Reshaping an antibody against an MbcA/ParS/Xre antitoxin

A methionine on one of the target's helices sat at the heart of this site, ringed by aromatic side chains from the antibody. The target was an MbcA/ParS/Xre antitoxin family protein from Ningiella, possibly just one domain of it, and the binder was an antibody Fv. All structures and binding effects here were model predictions, and experiments might show something different.

Target sequence: MKEIDNLIEHANSKSSQRLLDYLVMTMGDDAETINAWLNTPKKALKNQTPSEQLNTEEGCERVIAMLRKILEQDSRIG

Starting antibody: VH: EVKLVESGGGLVQPGGSRKLSCAASGFTFDDYIMAWVRQAPGKGPEWVAFIFRDGFLKYYADTVTGRFTISRENAKNTLYLEMSSLRSEDTAMYYCARIGSSYSDGFALDYWGQGTSVTVSS VL: DVVMTQTPLSLPVSLGDQASISCRSSQSLLHSNGNSFLHWYLQKPGQSPKLLIYKVSNRASGVPDRFSGSGSGTDFTLKISRVEAEDLGVYFCSQFLQGRITFGGGTKLEIK

Computed backbone of the complex, before any changes:
């Protein structure tokens, strides 16, 4: 199962909807790029993947915070 | 039924300021990204800004960056646009708009208000 | 920024005609999953724009099936199979890419 499909399945939570907004804003409507990012270990997550964080509200908020930092540093945002 | 009602427009001199408001009803306001879009007479629409559901992330068109501020009060179901250093090219009808689902609808502007007119003239 | 170019600027028709409106983007809107964030709006005289088609080919709620959208990459088309009086107005395409929204300049559908 693609990670983005699992996230859409849970889209009735506010955290899941916010996470989808941040993922699409950062990476576009590109399920392959989004899934690759979600399954790639991140140093900021102690070498865990973002997908491993998504089973709790606290974990989702950590991933959102990562994406927010990426977006804040991107000059294309304005 | 989704309803967006803009207010606060009017005539303003160049260099002046104006704050627009948009009252939202008929939907859960804090579940949606909200936008301002303007349309000069005889021209196509121009996106001005949008603001994420929790008010944290804000995006602006290059033509307004540094001069305009988008904000929201979720408790009051109200979207705002603070405009400063206004120029003649800011003259337009200003629309409040709702962005539907990001992934499913591709950030389409699924509902628009009737607009409030801002005229910048010396 | 992505520039959206619409043709024609004005499209005179008789009621019942088929109409075809073109929208071209300055860069590809195609994602690896085949989707494009390309939308169409109709602005009737004296009204605000209303969403007509989203993501190339999906009709918004209440939009008749005589409206259809197609296209890929940089070239997109809106077709109206049989124009009715309520279809008259200005049509705008738009795109969303990397946090920015841009619109075409519009195509006015009007009676000959």
């Amino acid at each position: 199962m693609k990670e983005i499909d699992n996230l859409i399945e849970h889209a009735n939570s506010k955290s899941s909807q916010r996470l989808l907004d941040y993922l699409v804003m950062t990476m576009g409507d590109d399920a392959e790029t989004i899934n690759a990012w979600l399954n790639t270990p991140k140093k900021a997550l102690k070498n865990q993947t973002p997908s491993e964080q998504l089973n709790t509200e606290e974990g989702c908020e950590r991933v959102i915070a990562m994406l927010r930092k990426i977006l804040e540093q991107d000059s294309r945002i304005g | 039924e989704v309803k967006l009602v803009e207010s606060g427009g009017g005539l303003v001199q160049p260099g002046g300021s104006r704050k627009l408001s948009c009252a939202a009803s008929g939907f859960t306001f804090d579940d949606y990204i909200m936008a301002w879009v303007r349309q000069a007479p005889g021209k196509g629409p121009e996106w001005v800004a949008f603001i994420f559901r929790d008010g944290f992330l804000k995006y602006y068109a290059d033509t307004v960056t540094g001069r305009f501020t988008i904000s929201r009060e979720n408790a009051k179901n109200t979207l705002y646009l603070e405009m400063s250093s206004l120029r003649s090219e800011d003259t337009a009808m200003y629309y409040c708009a709702r962005i539907g689902s990001s992934y499913s609808d591709g950030f389409a502007l699924d509902y628009w208000g009737q607009g409030t007119s801002v005229t910048v003239s010396s | 920024d992505v520039v959206m170019t619409q043709t024609p600027l004005s499209l005179p028709v008789s009621l019942g005609d088929q109409a075809s409106i073109s929208c071209r983007s300055s860069q590809s809107l195609l994602h690896s999953n085949g989707n494009s964030f390309l939308h169409w709006y109709l602005q009737k005289p004296g009204q605000s724009p209303k969403l007509l088609i989203y993501k190339v080919s999906n009709r918004a709620s209440g939009v008749p099936d005589r409206f259809s959208g197609s296209g890929s990459g940089t070239d997109f088309t809106l077709k109206i199979s049989r124009v009715e009086a309520e279809d008259l107005g200005v049509y705008f395409c738009s795109q969303f890419l990397q946090g920015r929204i841009t619109f075409g300049g519009g195509t006015k559908l009007e009676i000959k």

Numbering runs sequentially along each chain rather than following an antibody scheme. At the start, the heavy-chain loops covered that methionine, Met25, and its helical neighbours Gln17, Arg18, Asp21, Tyr22 and Val24. The light chain reached the target's loop at Asp29 and Asp30. Each mutant was made from the best design so far, called the parent, and compared with it.

Mutant 1. Following light-chain Ser32Tyr and Phe37Tyr in CDR-L1 and Gly99Leu in CDR-L3, the complex showed impaired predicted binding. Ser32 had hydrogen-bonded to target Asp30, Phe37 had rested against Asp29, and Gly99 had grazed Met25. The mutant could not be placed reliably. Added bulk may have crowded the interface, but no single substitution could be blamed.

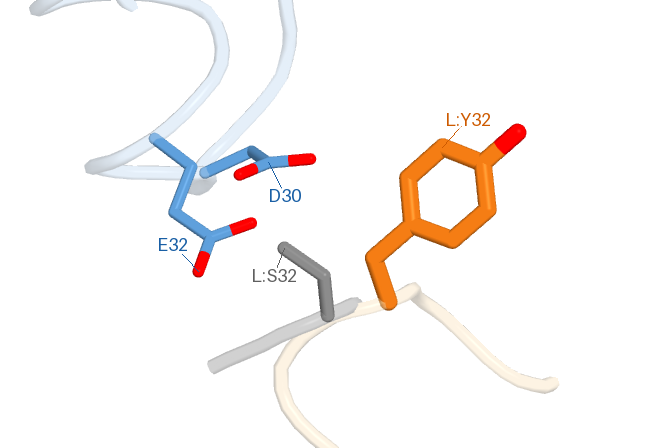
Light-chain Ser32Tyr near target Asp30 and Glu32, with the old side chain gray, the new one orange and target residues blue. Here and below, any dashes link polar atoms that lie close in one sampled model; the description keeps to bonds found in a majority of the models.

Mutant 2. With heavy-chain Ile99Val in CDR-H3, the binder was predicted to hold the target about as tightly as the parent. Neither side chain made lasting contact with the target, which probably made the lost methyl group unimportant. The parent stayed.

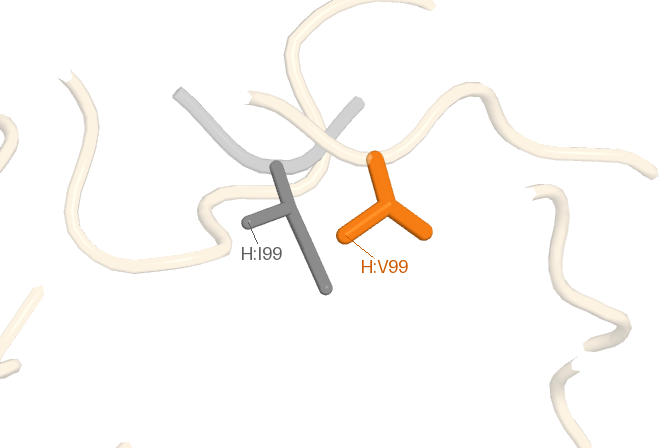
Heavy-chain Ile99Val, with no target residue close enough to draw.

Mutant 3. Predicted affinity after light-chain His31Arg in CDR-L1 was roughly maintained. Histidine had lain against target Gly28 and Asp29, while arginine formed a salt bridge with Asp29 and left Gly28. An exposed ion pair often barely repays the cost of displacing water, which may explain the tie. His31 was retained.

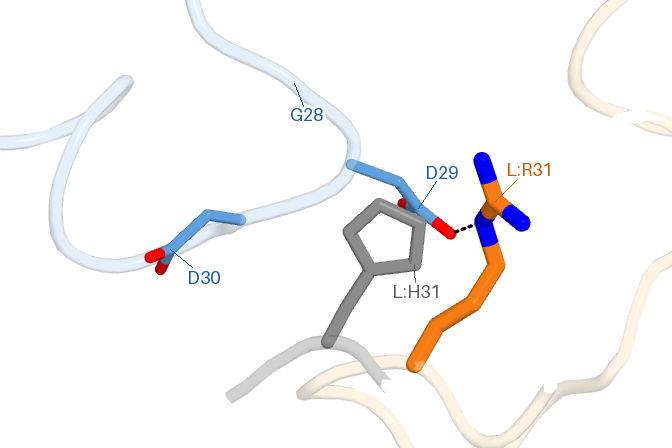
Light-chain His31Arg beside target Gly28, Asp29 and Asp30.

Mutant 4. For heavy-chain Ser102Arg in CDR-H3, the computed binding outlook was positive. Serine had hydrogen-bonded to target Asp21; in a shifted pose, arginine reached out to lie against Asp5. A long, positive side chain plausibly suited this acidic patch, although no salt bridge appeared in this model. This mutant became the parent.

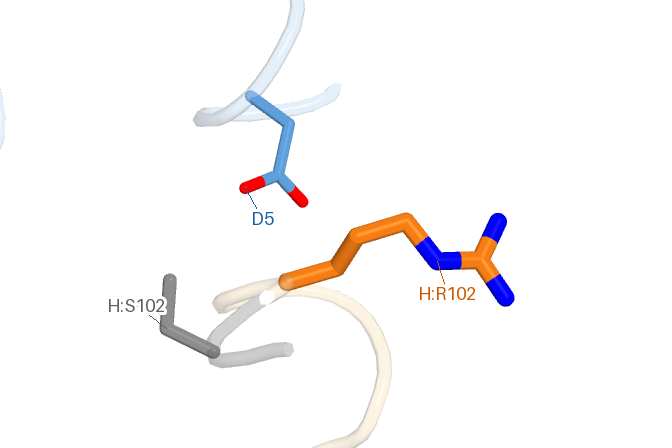
Heavy-chain Ser102Arg near target Asp5, with the old binder overlaid on the new pose.

Mutant 5. When the binder took on heavy-chain Tyr103Phe in CDR-H3 with light-chain Phe37Gln and Phe96Trp, the predicted result was weaker binding. Tyr103 had contacted target Ile4, Leu20 and Val24 and hydrogen-bonded to Asp21, whereas both light-chain phenylalanines had only brushed Asp29. No dependable pose emerged. Losing the tyrosine hydroxyl may have mattered, but that change was not isolated.

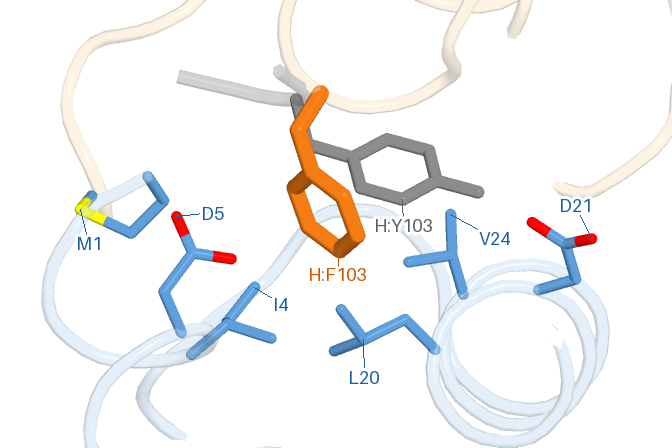
Heavy-chain Tyr103Phe among target Met1, Ile4, Asp5, Leu20, Asp21 and Val24.

Mutant 6. Following heavy-chain Phe52Asn in CDR-H2, the complex showed essentially unchanged predicted binding. Phenylalanine had leaned on target Asp21; asparagine hydrogen-bonded to it and also touched Met25. As the pose shifted, heavy-chain Asp30 and Asp31 paired with target Lys14, while CDR-H3 lost contacts with Ile4 and Asp5. Gains and losses apparently cancelled, and Phe52 stayed.

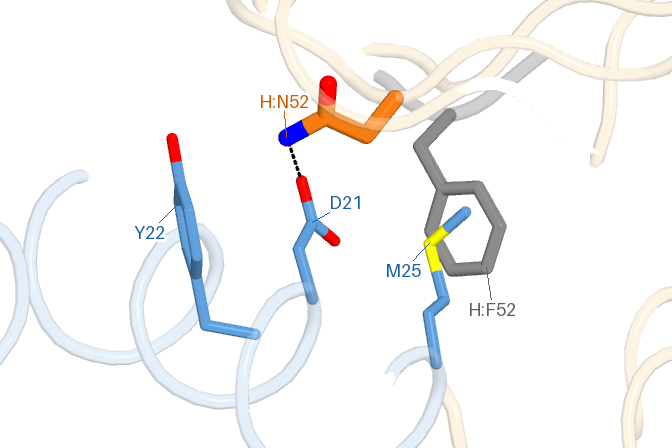
Heavy-chain Phe52Asn beside target Asp21, Tyr22 and Met25.

Mutant 7. With heavy-chain Arg53Gln and Phe56Leu in CDR-H2, the binder was predicted to grip the target far more tightly. Arg53 had bonded to target Gln17 and formed a salt bridge with Asp21; glutamine hydrogen-bonded to Asp21 and settled against Arg18. Leu56 kept the phenylalanine's contact with Arg68 but left Tyr22, which heavy-chain Phe52 picked up as the pose shifted. Smaller side chains and less positive charge near the target's arginines may have let the loop seat better. The pair shared the credit and entered the parent together.

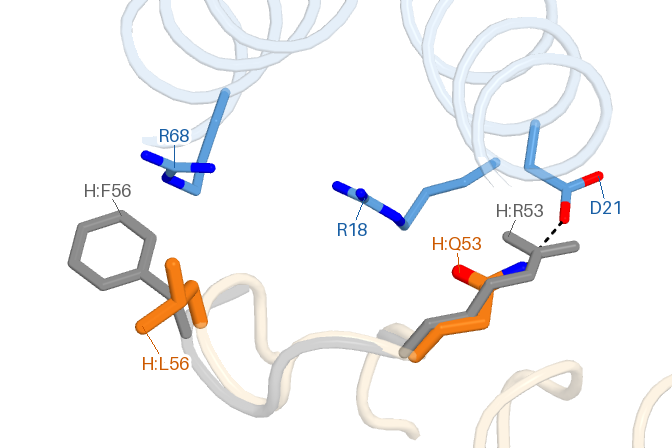
Heavy-chain Arg53Gln and Phe56Leu near target Arg18, Asp21 and Arg68, with the old binder overlaid on the new pose.

Mutant 8. Predicted affinity after heavy-chain Asp54His in CDR-H2 fell sharply. Aspartate had formed salt bridges with target Arg18 and Arg68 and a hydrogen bond with Tyr22. With histidine, the model found no convincing pose, suggesting that this basic pocket needed the negative charge.

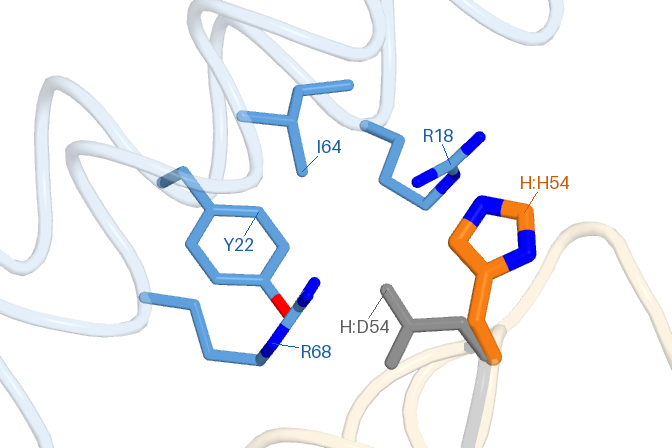
Heavy-chain Asp54His near target Arg18, Tyr22, Ile64 and Arg68, with the mutant overlaid on the parent's pose.

Mutant 9. For heavy-chain Asp54Tyr and Tyr103Leu, the computed binding outlook was negative. The antibody adopted a different pose, with Tyr54 away from the target's arginines and against Lys2, Gln17, Leu20 and Asp21. Position 103 moved from target Ile4 and Leu20 to Met27 and Gly28. The new contacts apparently could not replace the old, though the two substitutions' effects were inseparable.

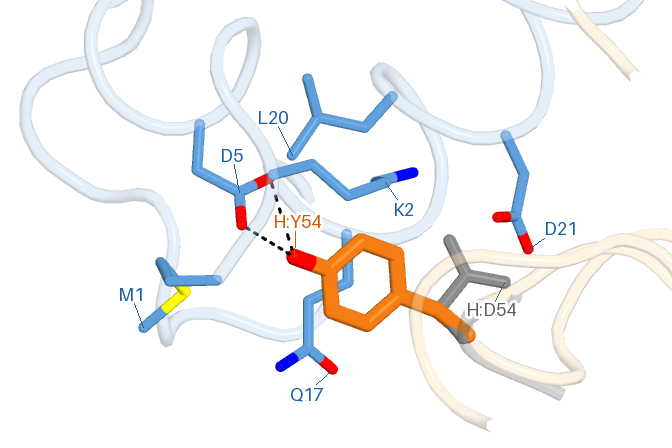
Heavy-chain Asp54Tyr near target Met1, Lys2, Asp5, Gln17, Leu20 and Asp21, with the old binder overlaid on the new pose.

Mutant 10. When the binder took on heavy-chain Leu57Phe in CDR-H2, the predicted result was little change in binding. The ring kept leucine's contacts with target Tyr22, Arg68 and Leu71 and added Ile77, while heavy-chain Tyr59 traded Met25 for Ile77. Either hydrophobic residue seemed to fit, and leucine stayed.

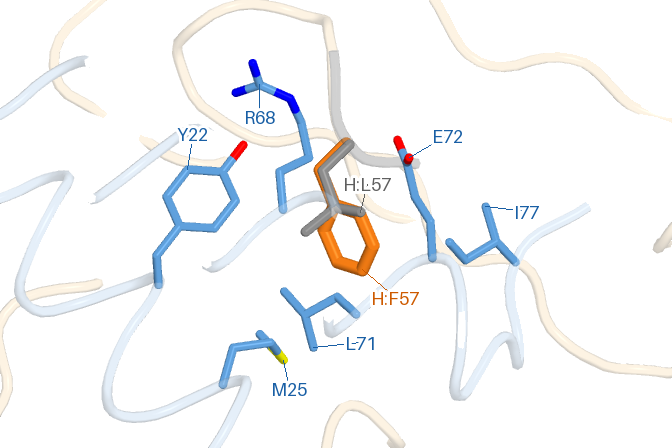
Heavy-chain Leu57Phe among target Tyr22, Met25, Arg68, Leu71, Glu72 and Ile77.

Mutant 11. Following heavy-chain Ile33Arg in CDR-H1 with light-chain Ser32Asn and Gly99Pro, the complex showed improved predicted binding. Isoleucine had merely rested against target Asp21, and arginine added a salt bridge. Pro99 pressed against Met25, which glycine had scarcely reached, and light-chain Gln98 joined it there. Asn32 gave up serine's hydrogen bond to target Asp30. Charge pairing and fuller cover of the methionine were both plausible contributors, and all three substitutions were carried forward.

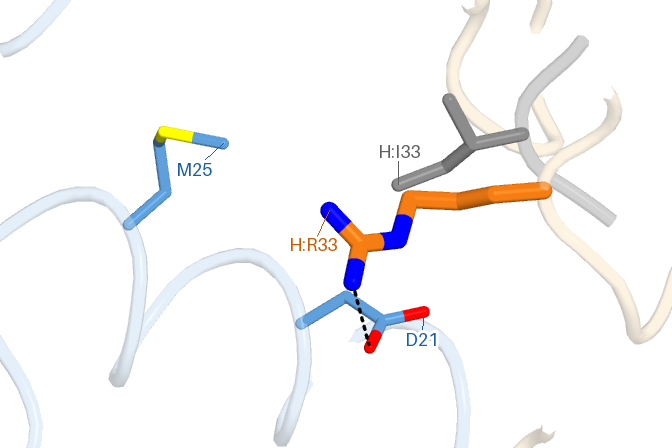
Heavy-chain Ile33Arg beside target Asp21 and Met25.

Mutant 12. With light-chain Gln98Leu in CDR-L3, the binder was predicted to hold the target less tightly. Both side chains touched target Met25, but in the mutant light-chain Pro99 lost Met25 and heavy-chain Phe107 lost target Val24. The branched leucine may have disturbed its neighbours' fit, despite being more hydrophobic.

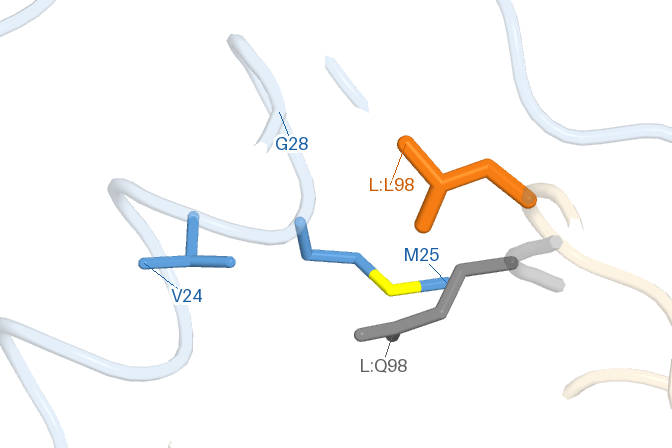
Light-chain Gln98Leu near target Val24, Met25 and Gly28, with the old binder overlaid on the new pose.

Mutant 13. Predicted affinity after heavy-chain Arg33Ile, Gln53Arg and Leu56Phe, all reversions to starting residues, decreased. The salt bridge to target Asp21 passed from position 33 to 53, and Phe56 spread from Arg68 onto Tyr22 and Glu72. The pose shifted, pulling heavy-chain Phe50 off target Met25 and Phe52 off Tyr22. This fitted the idea that the slimmer CDR-H2 seated better, without singling out one position.

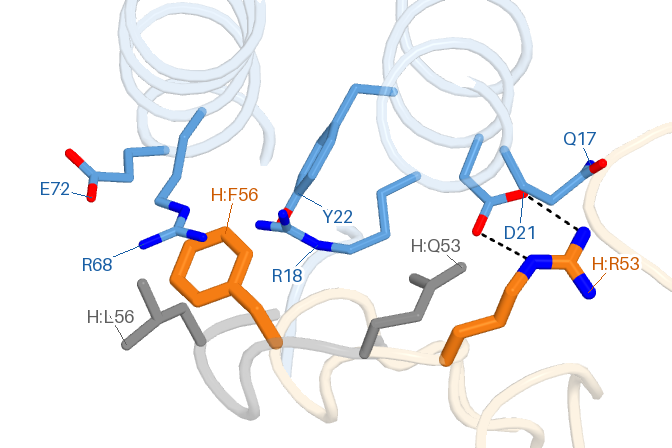
Heavy-chain Gln53Arg and Leu56Phe near target Gln17, Arg18, Asp21, Tyr22, Arg68 and Glu72.

Mutant 14. For heavy-chain Asp54Tyr and Leu56Asp with light-chain Gln98Trp, the computed binding outlook was strongly negative. Tyr54 touched target Arg18 but lost aspartate's salt bridges, and Asp56 hydrogen-bonded to Tyr22 instead of resting on Arg68. Trp98 extended from target Met25 to Val24 and Gly28, while the shifted pose broke the heavy-chain Arg33 bridge to Asp21. In this combination, an acid two positions along did not stand in for Asp54.

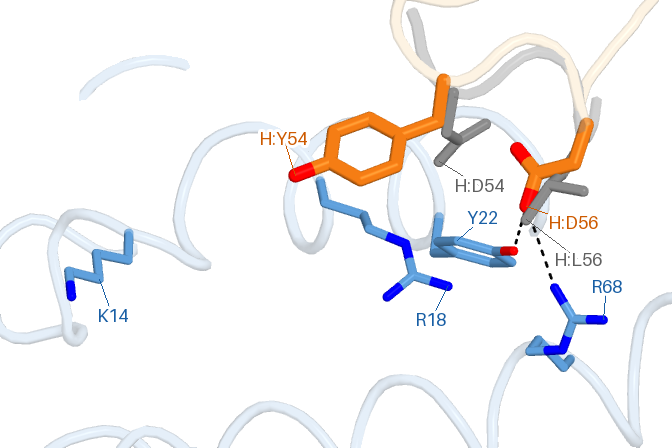
Heavy-chain Asp54Tyr and Leu56Asp near target Lys14, Arg18, Tyr22 and Arg68, with the old binder overlaid on the new pose.

Mutant 15. When the binder took on heavy-chain Leu57Phe and Ser101Arg with light-chain Pro99Gly, the predicted result was weaker binding. Phe57 kept target Tyr22 and Leu71 and added Met25. In CDR-H3, Arg101 lost serine's hydrogen bond to target Gln17, while light-chain Gly99 all but let go of Met25. Since Leu57Phe alone had been neutral in an earlier parent, the other two were likelier causes.

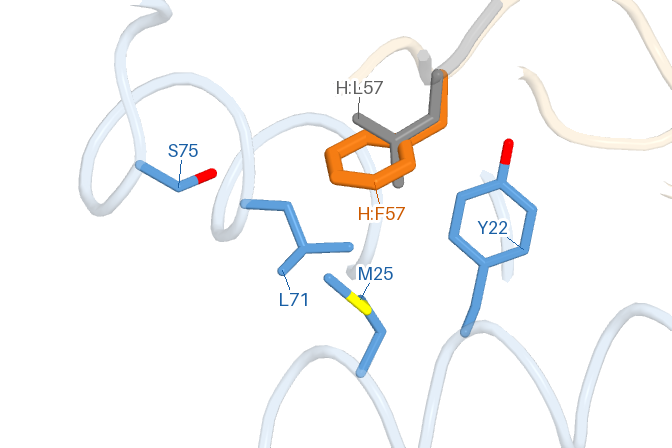
Heavy-chain Leu57Phe among target Tyr22, Met25, Leu71 and Ser75.

Mutant 16. Following heavy-chain Asp105Pro in CDR-H3, the complex showed improved predicted binding. Neither residue made persistent contact with the target, so direct contacts did not explain the gain, although nearby heavy-chain Arg102 acquired a salt bridge with target Asp5. Proline may have stiffened the loop, or removing a negative charge may have helped near an acidic surface. This mutant became the parent.

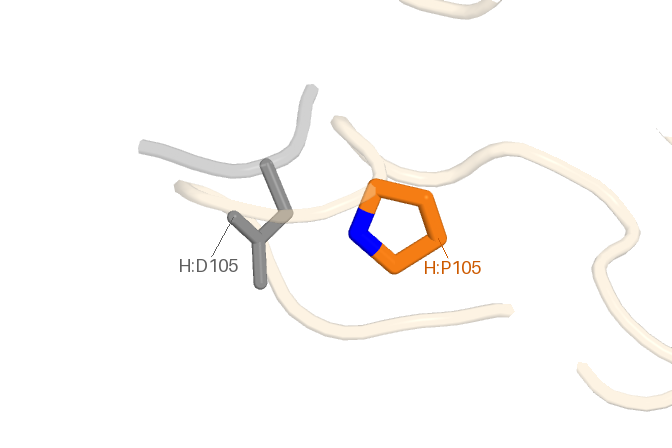
Heavy-chain Asp105Pro, with no target residue close enough to draw.

Mutant 17. With heavy-chain Asp54Asn, the binder was predicted to hold the target far less tightly. Aspartate had formed a salt bridge with target Arg18 and a hydrogen bond with Tyr22, and its replacement left no trustworthy pose. Because asparagine is nearly the same shape, this pointed to the charge itself as the requirement.

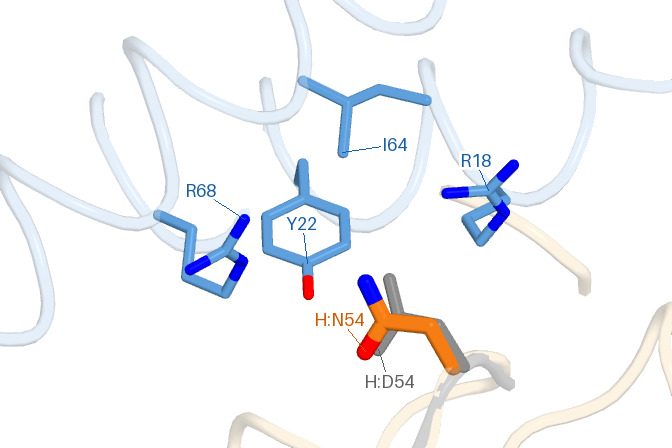
Heavy-chain Asp54Asn near target Arg18, Tyr22, Ile64 and Arg68, with the mutant overlaid on the parent's pose.

The best design overall was mutant 16, with a confidently modelled interface and far better predicted binding than the starting antibody. It carried heavy-chain Ile33Arg, Arg53Gln, Phe56Leu, Ser102Arg and Asp105Pro, plus light-chain Ser32Asn and Gly99Pro.

Final antibody: VH: EVKLVESGGGLVQPGGSRKLSCAASGFTFDDYRMAWVRQAPGKGPEWVAFIFQDGLLKYYADTVTGRFTISRENAKNTLYLEMSSLRSEDTAMYYCARIGSRYSPGFALDYWGQGTSVTVSS VL: DVVMTQTPLSLPVSLGDQASISCRSSQSLLHNNGNSFLHWYLQKPGQSPKLLIYKVSNRASGVPDRFSGSGSGTDFTLKISRVEAEDLGVYFCSQFLQPRITFGGGTKLEIK

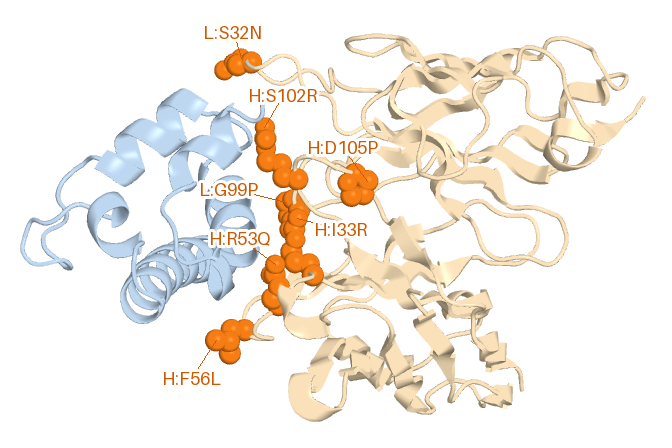
The whole final complex, with the target pale blue, the binder pale orange and side chains that differ from the start as orange spheres.

Above all, the predictions favored aspartate at heavy-chain 54, facing target Arg18 and Tyr22; every mutant that replaced it fared worse. They also favored arginines at heavy-chain 33, against target Asp21, and at 102, which ended up bridging Asp5 and Asp29. Heavy-chain Gln53 and Leu56 were preferred as a pair, with a hydrophobic residue at 57 over target Tyr22 and Leu71, and proline at 105 in CDR-H3.

The best model wrapped target Met25 in heavy-chain Phe50, Phe52 and Tyr59 and light-chain Gln98 and Pro99. Heavy-chain Ser101 hydrogen-bonded to target Gln17, and light-chain Asn33 and Asn35 to Asp29. The predictions argued against removing the charge at heavy-chain 54, restoring the bulkier CDR-H2 or putting leucine at light-chain 98, and they did not reward an extra contact or salt bridge for its own sake.